The target was an HTH marR-type domain-containing protein from Chloroflexota.

Target sequence: MADASHIYNLLKEIFFLIDDGDRQLFSQYNLSVPRFYILWHLRNEPGISSRRLSELMICDKSNITRLSKGLESDGLVVRQPHETDGRALRLYLTERGERICREAFEAHQAYNDQRLTCYPGDAQEDLQQYLERLKDNLFTELYVNGVVTDV

Starting nanobody (VHH), numbered sequentially along the chain: QVQLVESGGGSVQAGGSLRLSCAASGTISSVHALGWFRQAPGKEREGVAALALTTGYLYYADSVKGRFTVSLDNAKNTVYLQMNSLKPEDTALYYCAAFSLRISFMRRTSAKIYWGQGTQVTVSA

The two are predicted to dock like this:
């Protein structure tokens, strides 16, 4: 029978290994993880406001301002006045920002594929199902169960 | 960005049945669970039922167990609430809700809940 303590430790160790690998990958593009995700959001939603971006990243506006100024200084982002709110800025990728974001995203996608090559495709499908079931159980325990069922 | 549209509400005599529908659209791949809530006049909104989308697990409030059934049509992204053996105390505005996981880059989790507009169910004695 599987040991729950061992499974718990494996999940923690896998998370940290994935996190460190991501950090190392994005550093090859002179990006931290938060800087990459700002570029990614701008690629998906050009002209997003700094307020909207802080909501998506779940961080305060001062952090978003500092990160976006750094990206602008590096030539990856431009900020433009908001057409209806004079205190708001719209954020756009530069051509260089778009290229770096695309390359980093594609490298990360390939890295994730490589990370799973220890499993053949049918085993990857099984792994996905097991992980989704565990994630669903943890999410519903934390955020759904107490809202619907009597405790 | 998830939009939920409820339908199927109405008036029915005690002991009757109704079937509510909730059509989901938008970024629904990020939704982990769909649920039904209700709010009677002068009362707080309460959870009625929920469906975990990945595993199909079902959650029901004790007050509706055995009378209400949740089901999902994946092809239409529509969740249903079949309400049987209705009682006057089931009278309420029924809301569909979608639950999404949010993870900040500071490694904290939370739930984003999207709400429908509600559909009225009225059960006469």
């Amino acid at each position: 029978m599987a040991d729950a303590s061992h499974i718990y430790n494996l999940l923690k160790e896998i998370f940290f290994l994935i996190d460190d690998g991501d950090r190392q990958l994005f550093s090859q593009y002179n990006l931290s993880v938060p800087r990459f995700y700002i570029l990614w959001h701008l690629r998906n939603e050009p002209g997003i406001s700094s307020r909207r971006l802080s909501e998506l990243m779940i961080c305060d506006k001062s952090n978003i301002t500092r990160l976006s100024k750094g990206l602008e200084s590096d030539g990856l982002v431009v900020r433009q006045p908001h057409e209806t709110d004079g205190r708001a800025l719209r954020l756009y990728l530069t051509e260089r920002g778009e290229r770096i974001c695309r390359e980093a995203f594609e490298a990360h996608q390939a890295y994730n594929d490589q990370r799973l090559t220890c499993y053949p495709g049918d085993a990857q499908e099984d792994l996905q199902q097991y992980l989704e079931r565990l994630k669903d159980n943890l999410f519903t325990e934390l955020y759904v169960n107490g809202v619907v069922t009597d405790v | 960005q998830v939009q939920l549209v409820e339908s199927g509400g109405g008036s029915v005599q005690a002991g009757g049945s109704l079937r509510l529908s909730c059509a989901a659209s938008g970024t629904i791949s990020s939704v982990h669970a769909l649920g039904w809530f209700r709010q009677a006049p002068g009362k707080e909104r309460e959870g009625v039922a929920a469906l975990a989308l990945t595993t199909g697990y079902l959650y029901y409030a004790d007050s509706v167990k055995g009378r209400f059934t949740v089901s999902l049509d994946n092809a239409k992204n529509t969740v249903y609430l079949q309400m049987n053996s209705l009682k006057p105390e089931d009278t309420a505005l029924y809301y569909c809700a979608a639950f999404s996981l949010r993870i900040s880059f500071m490694r904290r989790t939370s739930a984003k809940i999207y709400w429908g507009q509600g559909t009225q169910v009225t059960v006469s004695a």

All structures and binding changes described here were computed, with each variant judged by its predicted interface and none measured in the laboratory.

## Trial 1: T109V

In the starting design, which served as the first parent, Thr109 of the binder's CDR3 lay against the target's Tyr143 and hydrogen-bonded to it through both backbone and side chain. The T109V mutation was predicted to be harmful, and the parent was retained.

The variant could not be placed reliably on the target. Valine resembles threonine in shape but has a methyl in place of the hydroxyl, so the loss of a side-chain hydrogen bond may have mattered in this arrangement of the loop.

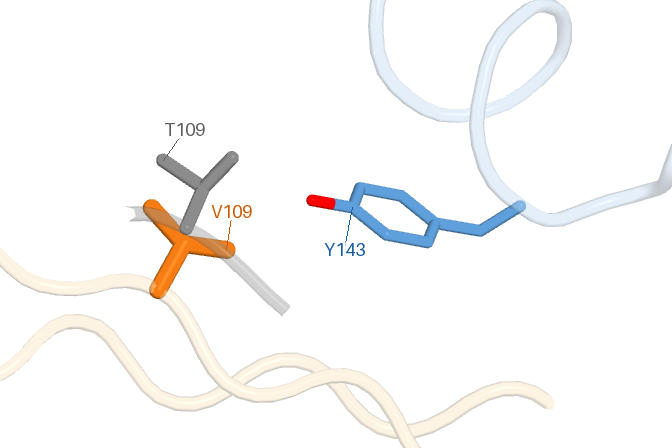
T109V is shown beside the target's Tyr143, with the old side chain in gray, the new one in orange and the target in blue. These views use one predicted model apiece and draw its polar contacts as dashes; the text goes by what most predictions agree on, which may be fewer bonds.

## Trial 2: H32K+F99Q+S100E

His32 in CDR1 touched the target's Lys135 and Phe139. In CDR3, Phe99 rested on the target's Phe139 and Val144, while Ser100 only grazed Phe139. Predicted affinity fell with H32K+F99Q+S100E, so the mutations were discarded.

No dependable binding mode emerged. Polar and charged groups probably suited the hydrophobic surface around Phe139 poorly, and the new lysine may have been repelled by Lys135, but the effects could not be separated.

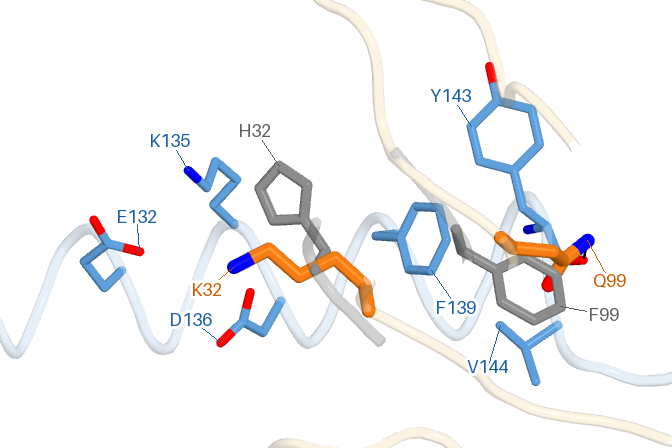
F99Q and H32K are shown with the target's Lys135, Asp136, Phe139 and Val144.

## Trial 3: S104N

The binder's Ser104, in CDR3, sat against Ile58 in a target loop. S104N was predicted to be harmless but offered no clear gain, and it was not adopted.

Asparagine contacted the target's Met57 and Ile58 and hydrogen-bonded to their backbone. Such bonds replace ones made with water, which may explain why they brought no net benefit.

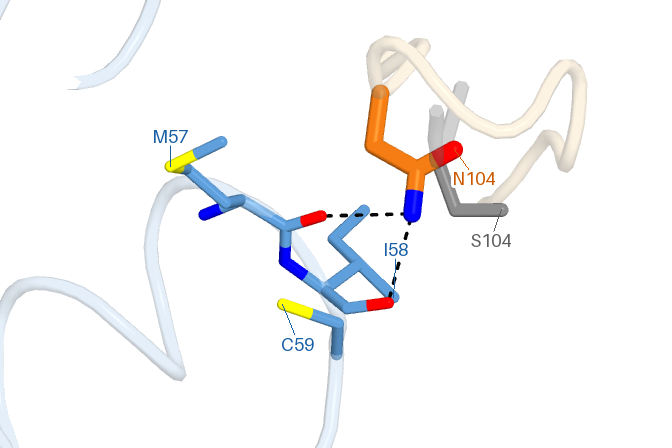
S104N is shown with the target's Met57, Ile58 and Cys59.

## Trial 4: F99Y+F105L+S110Y

This trial changed CDR3 at Phe99, which covered the target's Phe139 and Val144; at Phe105, which touched its Pro34 and Cys59; and at Ser110, whose backbone hydrogen-bonded to its Tyr143. The predicted effect of F99Y+F105L+S110Y was negative, and the parent stayed.

The modelled complex was too uncertain to interpret. A hydroxyl on a hydrophobic patch at position 99, altered packing at 105 or crowding at 110 could each have contributed.

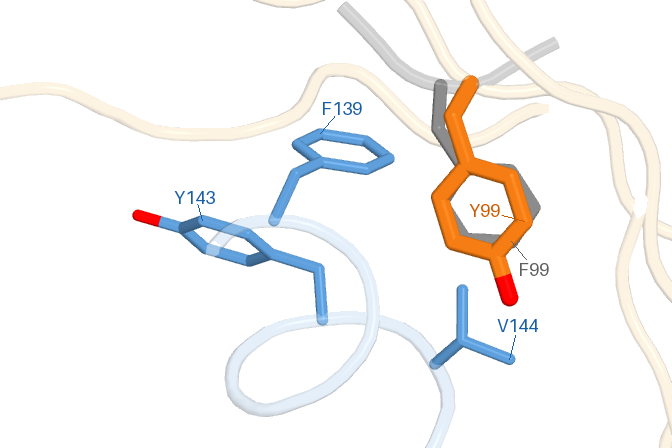
F99Y is shown with the target's Phe139, Tyr143 and Val144.

## Trial 5: S104R

S104R put a long, positively charged side chain where the binder's serine had met the target's Ile58. Predicted affinity dropped, and the mutation was rejected.

The variant had no trustworthy placement. Since asparagine had been tolerated, arginine's greater length or its charge may have been awkward beside the nonpolar Ile58.

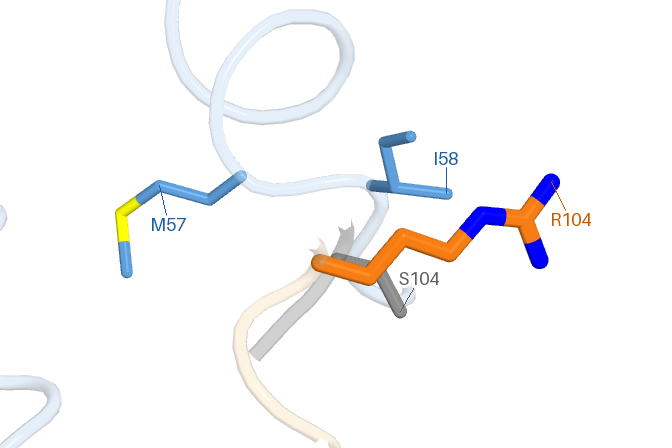
S104R is shown with the target's Met57 and Ile58.

## Trial 6: T55V

Thr55 in CDR2 leaned on the target's Arg133 and Asp136 and hydrogen-bonded to the aspartate. With T55V, predicted affinity was essentially unchanged, and the parent was kept.

Valine still touched Arg133 but lost the interaction with Asp136. That hydrogen bond was apparently dispensable, at least when a side chain of similar shape took threonine's place.

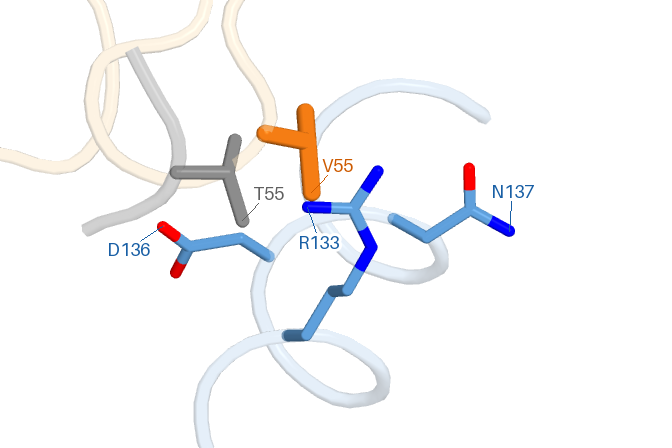
T55V is shown with the target's Arg133, Asp136 and Asn137.

## Trial 7: Y59G+L101I+T109V

Tyr59 in CDR2 hydrogen-bonded to the target's Thr140 and lay against Thr140 and Thr149. In CDR3, Leu101 touched the target's Phe139, and Thr109 bonded to its Tyr143. Y59G+L101I+T109V was predicted to be harmful and was set aside.

No convincing complex was obtained. Glycine removed an entire aromatic side chain, a plausible cost, but T109V had already been unfavorable alone in this parent, so the other mutations could not be judged.

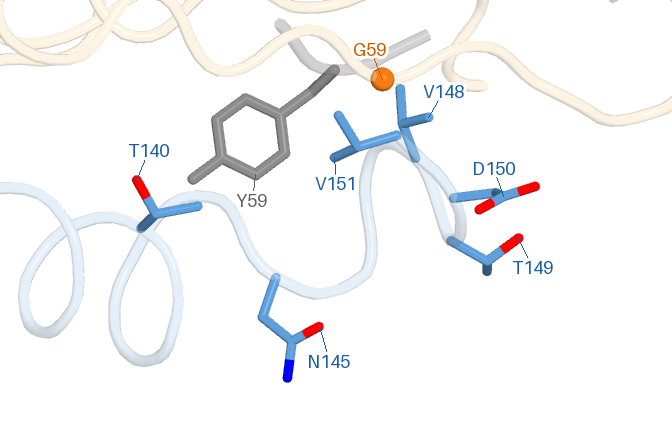
Y59G is shown with the target's Thr140, Asn145 and Thr149.

## Trial 8: A52R

Ala52 in CDR2 made only marginal contact with the target's Asp136 and Thr140. A52R had a negative predicted effect, leaving the parent in place.

Although arginine can pair with aspartate, the variant found no reliable position on the target. There may have been too little room for so long a side chain next to the helix.

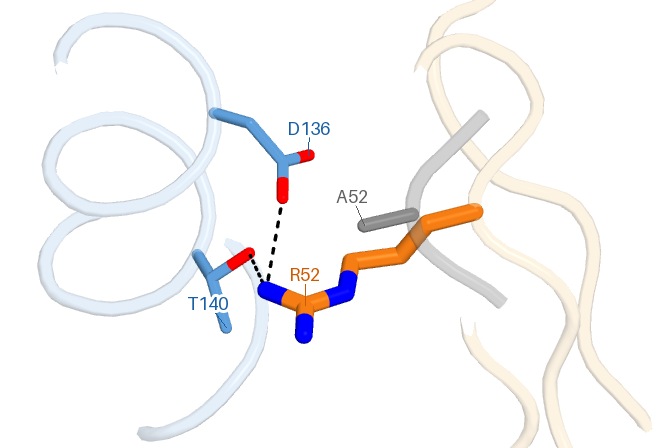
A52R is shown with the target's Asp136 and Thr140.

## Trial 9: F99M

F99M replaced the CDR3 ring that rested on the target's Phe139 and Val144 with a flexible, nonpolar chain. Predicted affinity rose, and this variant became the parent.

Methionine kept the same partners, but the binder shifted. Its Ala50 now met the target's Val144, and its Tyr57 gained contact with Asp136 and a hydrogen bond to Asn137, while framework Phe37 left the target's Val147. Methionine may have preserved hydrophobic cover while letting CDR2 settle against the helix.

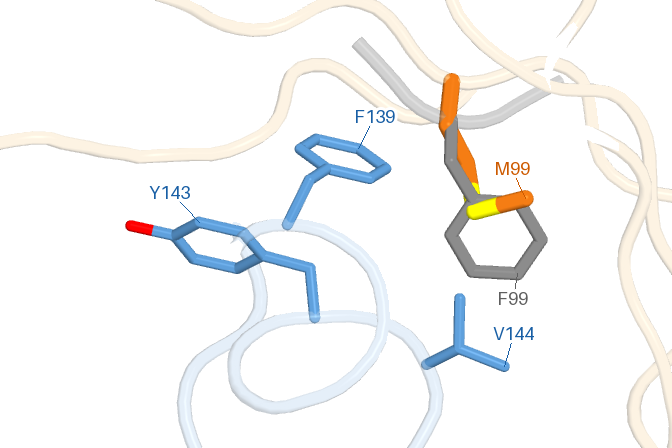
F99M is shown with the target's Phe139, Tyr143 and Val144.

## Trial 10: S104R

In the new parent, the binder's Ser104 still touched the target's Ile58, and S104R was tried again. The mutation was predicted to be harmful and was not carried forward.

This time the complex could be interpreted, and arginine simply lay against Ile58. The contacts did not explain the decline, though a charge with no salt-bridge partner could have been costly.

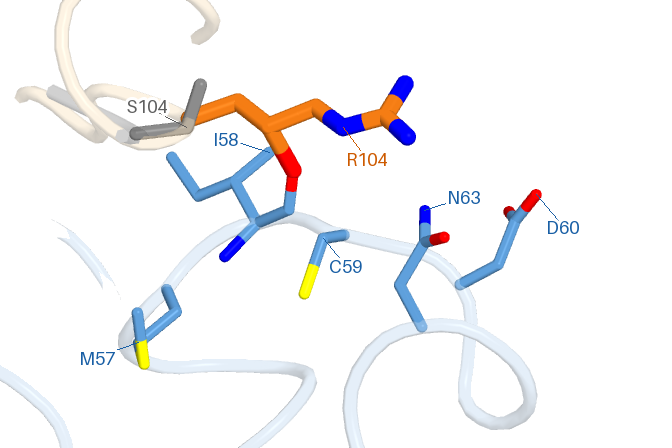
S104R is shown with the target's Met57, Ile58, Asp60 and Asn63.

## Trial 11: T55N+L101F+F105N

The binder's Thr55 now touched the target's Glu132 and hydrogen-bonded to Asp136. Its Leu101 met the target's Phe139, and its Phe105 lay among the target's Pro34, Met57 and Cys59. Predicted affinity fell sharply with T55N+L101F+F105N, and the parent was retained.

The variant's binding mode was unresolved. A polar amide at position 105 may have fitted its nonpolar surroundings badly, though extra bulk at 101 or the change at 55 could also have been responsible.

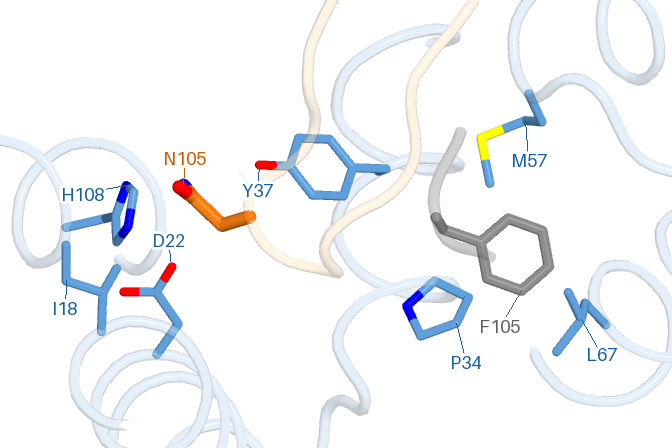
F105N is shown with the target's Pro34, Tyr37 and Met57, with the variant superimposed on the parent's pose.

## Trial 12: H32Y

By this point, His32 in CDR1 only brushed the target's Lys135. The predicted effect of H32Y was positive, and the variant became the parent.

Tyrosine packed against the target's Lys135, Asp136 and Phe139 and hydrogen-bonded to both the side chain and backbone of Asp136, although the binder's Ala52 lost its packing there. The longer residue probably suited this mixed surface, offering a ring to the nonpolar parts and a hydroxyl to the aspartate.

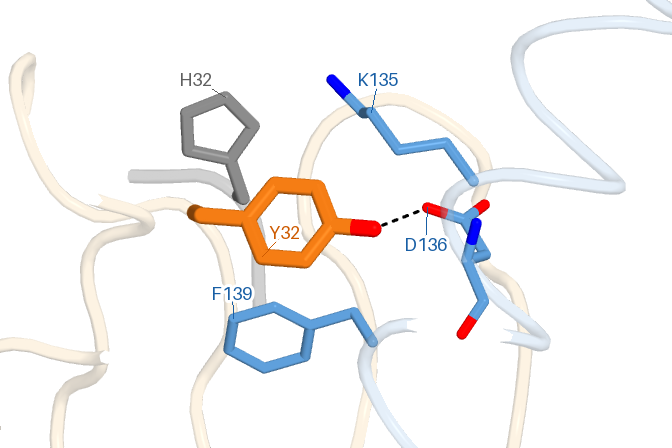
H32Y is shown with the target's Lys135, Asp136 and Phe139.

## Trial 13: Y57F+F105P+A111V

Tyr57 in CDR2 lay along the target's Arg133, Asp136, Asn137 and Thr140, hydrogen-bonding to Asn137. In CDR3, Phe105 touched the target's Pro34, Tyr37 and Met57, and Ala111 its Phe139 and Tyr143. Y57F+F105P+A111V was predicted to be helpful, and all three mutations entered the parent.

Phe57 kept the packing without the hydrogen bond, Pro105 retained Tyr37 and Met57, and Val111 kept alanine's partners. Nearby, the binder's Arg102 bonded to the backbone of the target's Leu56, while its Ser104 and Met106 reached Met57 and Cys59, respectively. The binder's Thr109 lost its hydrogen bonds to Tyr143, and its Tyr32 no longer packed against Asp136. Proline may have reshaped CDR3 and valine filled more space, but no single mutation could be credited.

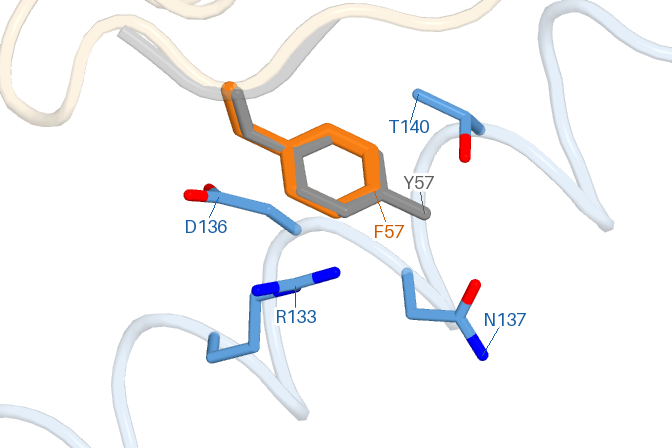
Y57F is shown with the target's Arg133, Asp136, Asn137 and Thr140.

## Trial 14: M99F+R108K+T109V

Within CDR3, Met99 covered the target's Phe139 and Val144, Arg108 skimmed its Ile58, and Thr109 was only loosely in touch with Ile58 and Tyr143. M99F+R108K+T109V left predicted affinity about level and was not adopted.

Phe99 kept methionine's partners, Lys108 settled onto Ile58, and Val109 grazed Tyr143. The binder's Ala52 regained contact with the target's Asp136. T109V may have been tolerated now because the threonine's hydrogen bonds were already gone, although the mutations could also have offset one another.

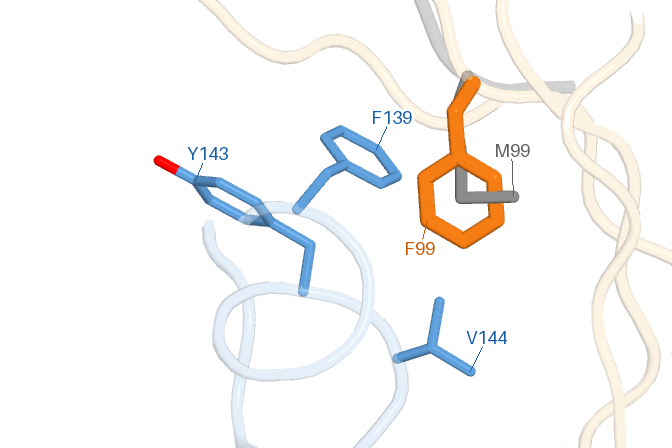
M99F is shown with the target's Phe139, Tyr143 and Val144.

## Trial 15: A52T+I103T+R108K

Ala52 in CDR2 made slight contact with the target's Asp136, as did Ile103 and Arg108 in CDR3 with its Ile58. With A52T+I103T+R108K, predicted affinity increased, and the mutations were kept.

Thr52 packed against Asp136 and hydrogen-bonded to it, while the binder's Thr55 lost its packing on that residue. Lys108 lay against Ile58, and Thr103 remained peripheral. A short hydrogen-bond donor plausibly fitted where arginine had not, but A52T was never tested alone.

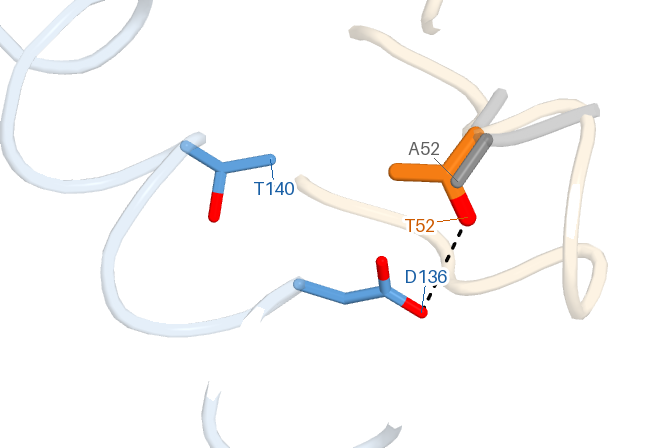
A52T is shown with the target's Asp136 and Thr140.

## The final design and the target's preferences

The best design carried H32Y+A52T+Y57F+F99M+I103T+F105P+R108K+A111V. Its predicted affinity was far above that of the start, and its interface was modelled with moderate confidence.

Final sequence: QVQLVESGGGSVQAGGSLRLSCAASGTISSVYALGWFRQAPGKEREGVAALTLTTGFLYYADSVKGRFTVSLDNAKNTVYLQMNSLKPEDTALYYCAAMSLRTSPMRKTSVKIYWGQGTQVTVSA

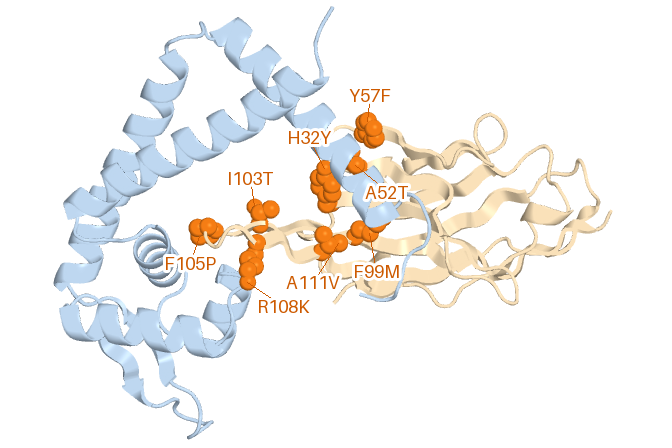
The whole final complex is shown with the target in pale blue, the binder in pale orange and the side chains that differ from the start as orange spheres.

The predictions favored nonpolar cover for the target's Phe139, Tyr143 and Val144, supplied by the binder's Met99, Leu101 and Val111. Along the same helix, they favored hydroxyl-bearing residues that could reach Asp136, notably Tyr32 and, with less direct evidence, Thr52. Aromatic rings at binder positions 57 and 59 lay along the helix, and the one at 57 did not appear to need a hydroxyl.

At the target's Tyr37 and Met57 to Cys59, the favored CDR3 combined nonpolar Pro105 and Met106 with hydrogen bonds from Arg102 and Ser104 to the target's backbone. The binder's Arg107 formed a salt bridge with the target's Asp19, despite lying near Arg23, and framework residues held the target's tail around Gly146 to Val148. Neither of those last features was tested by mutation.

The predictions argued against arginine at binder positions 52 and 104 and, less directly, against polar residues at 99 and 105 or removing the ring at 59. They also favored keeping Thr109 whenever it hydrogen-bonded to the target's Tyr143.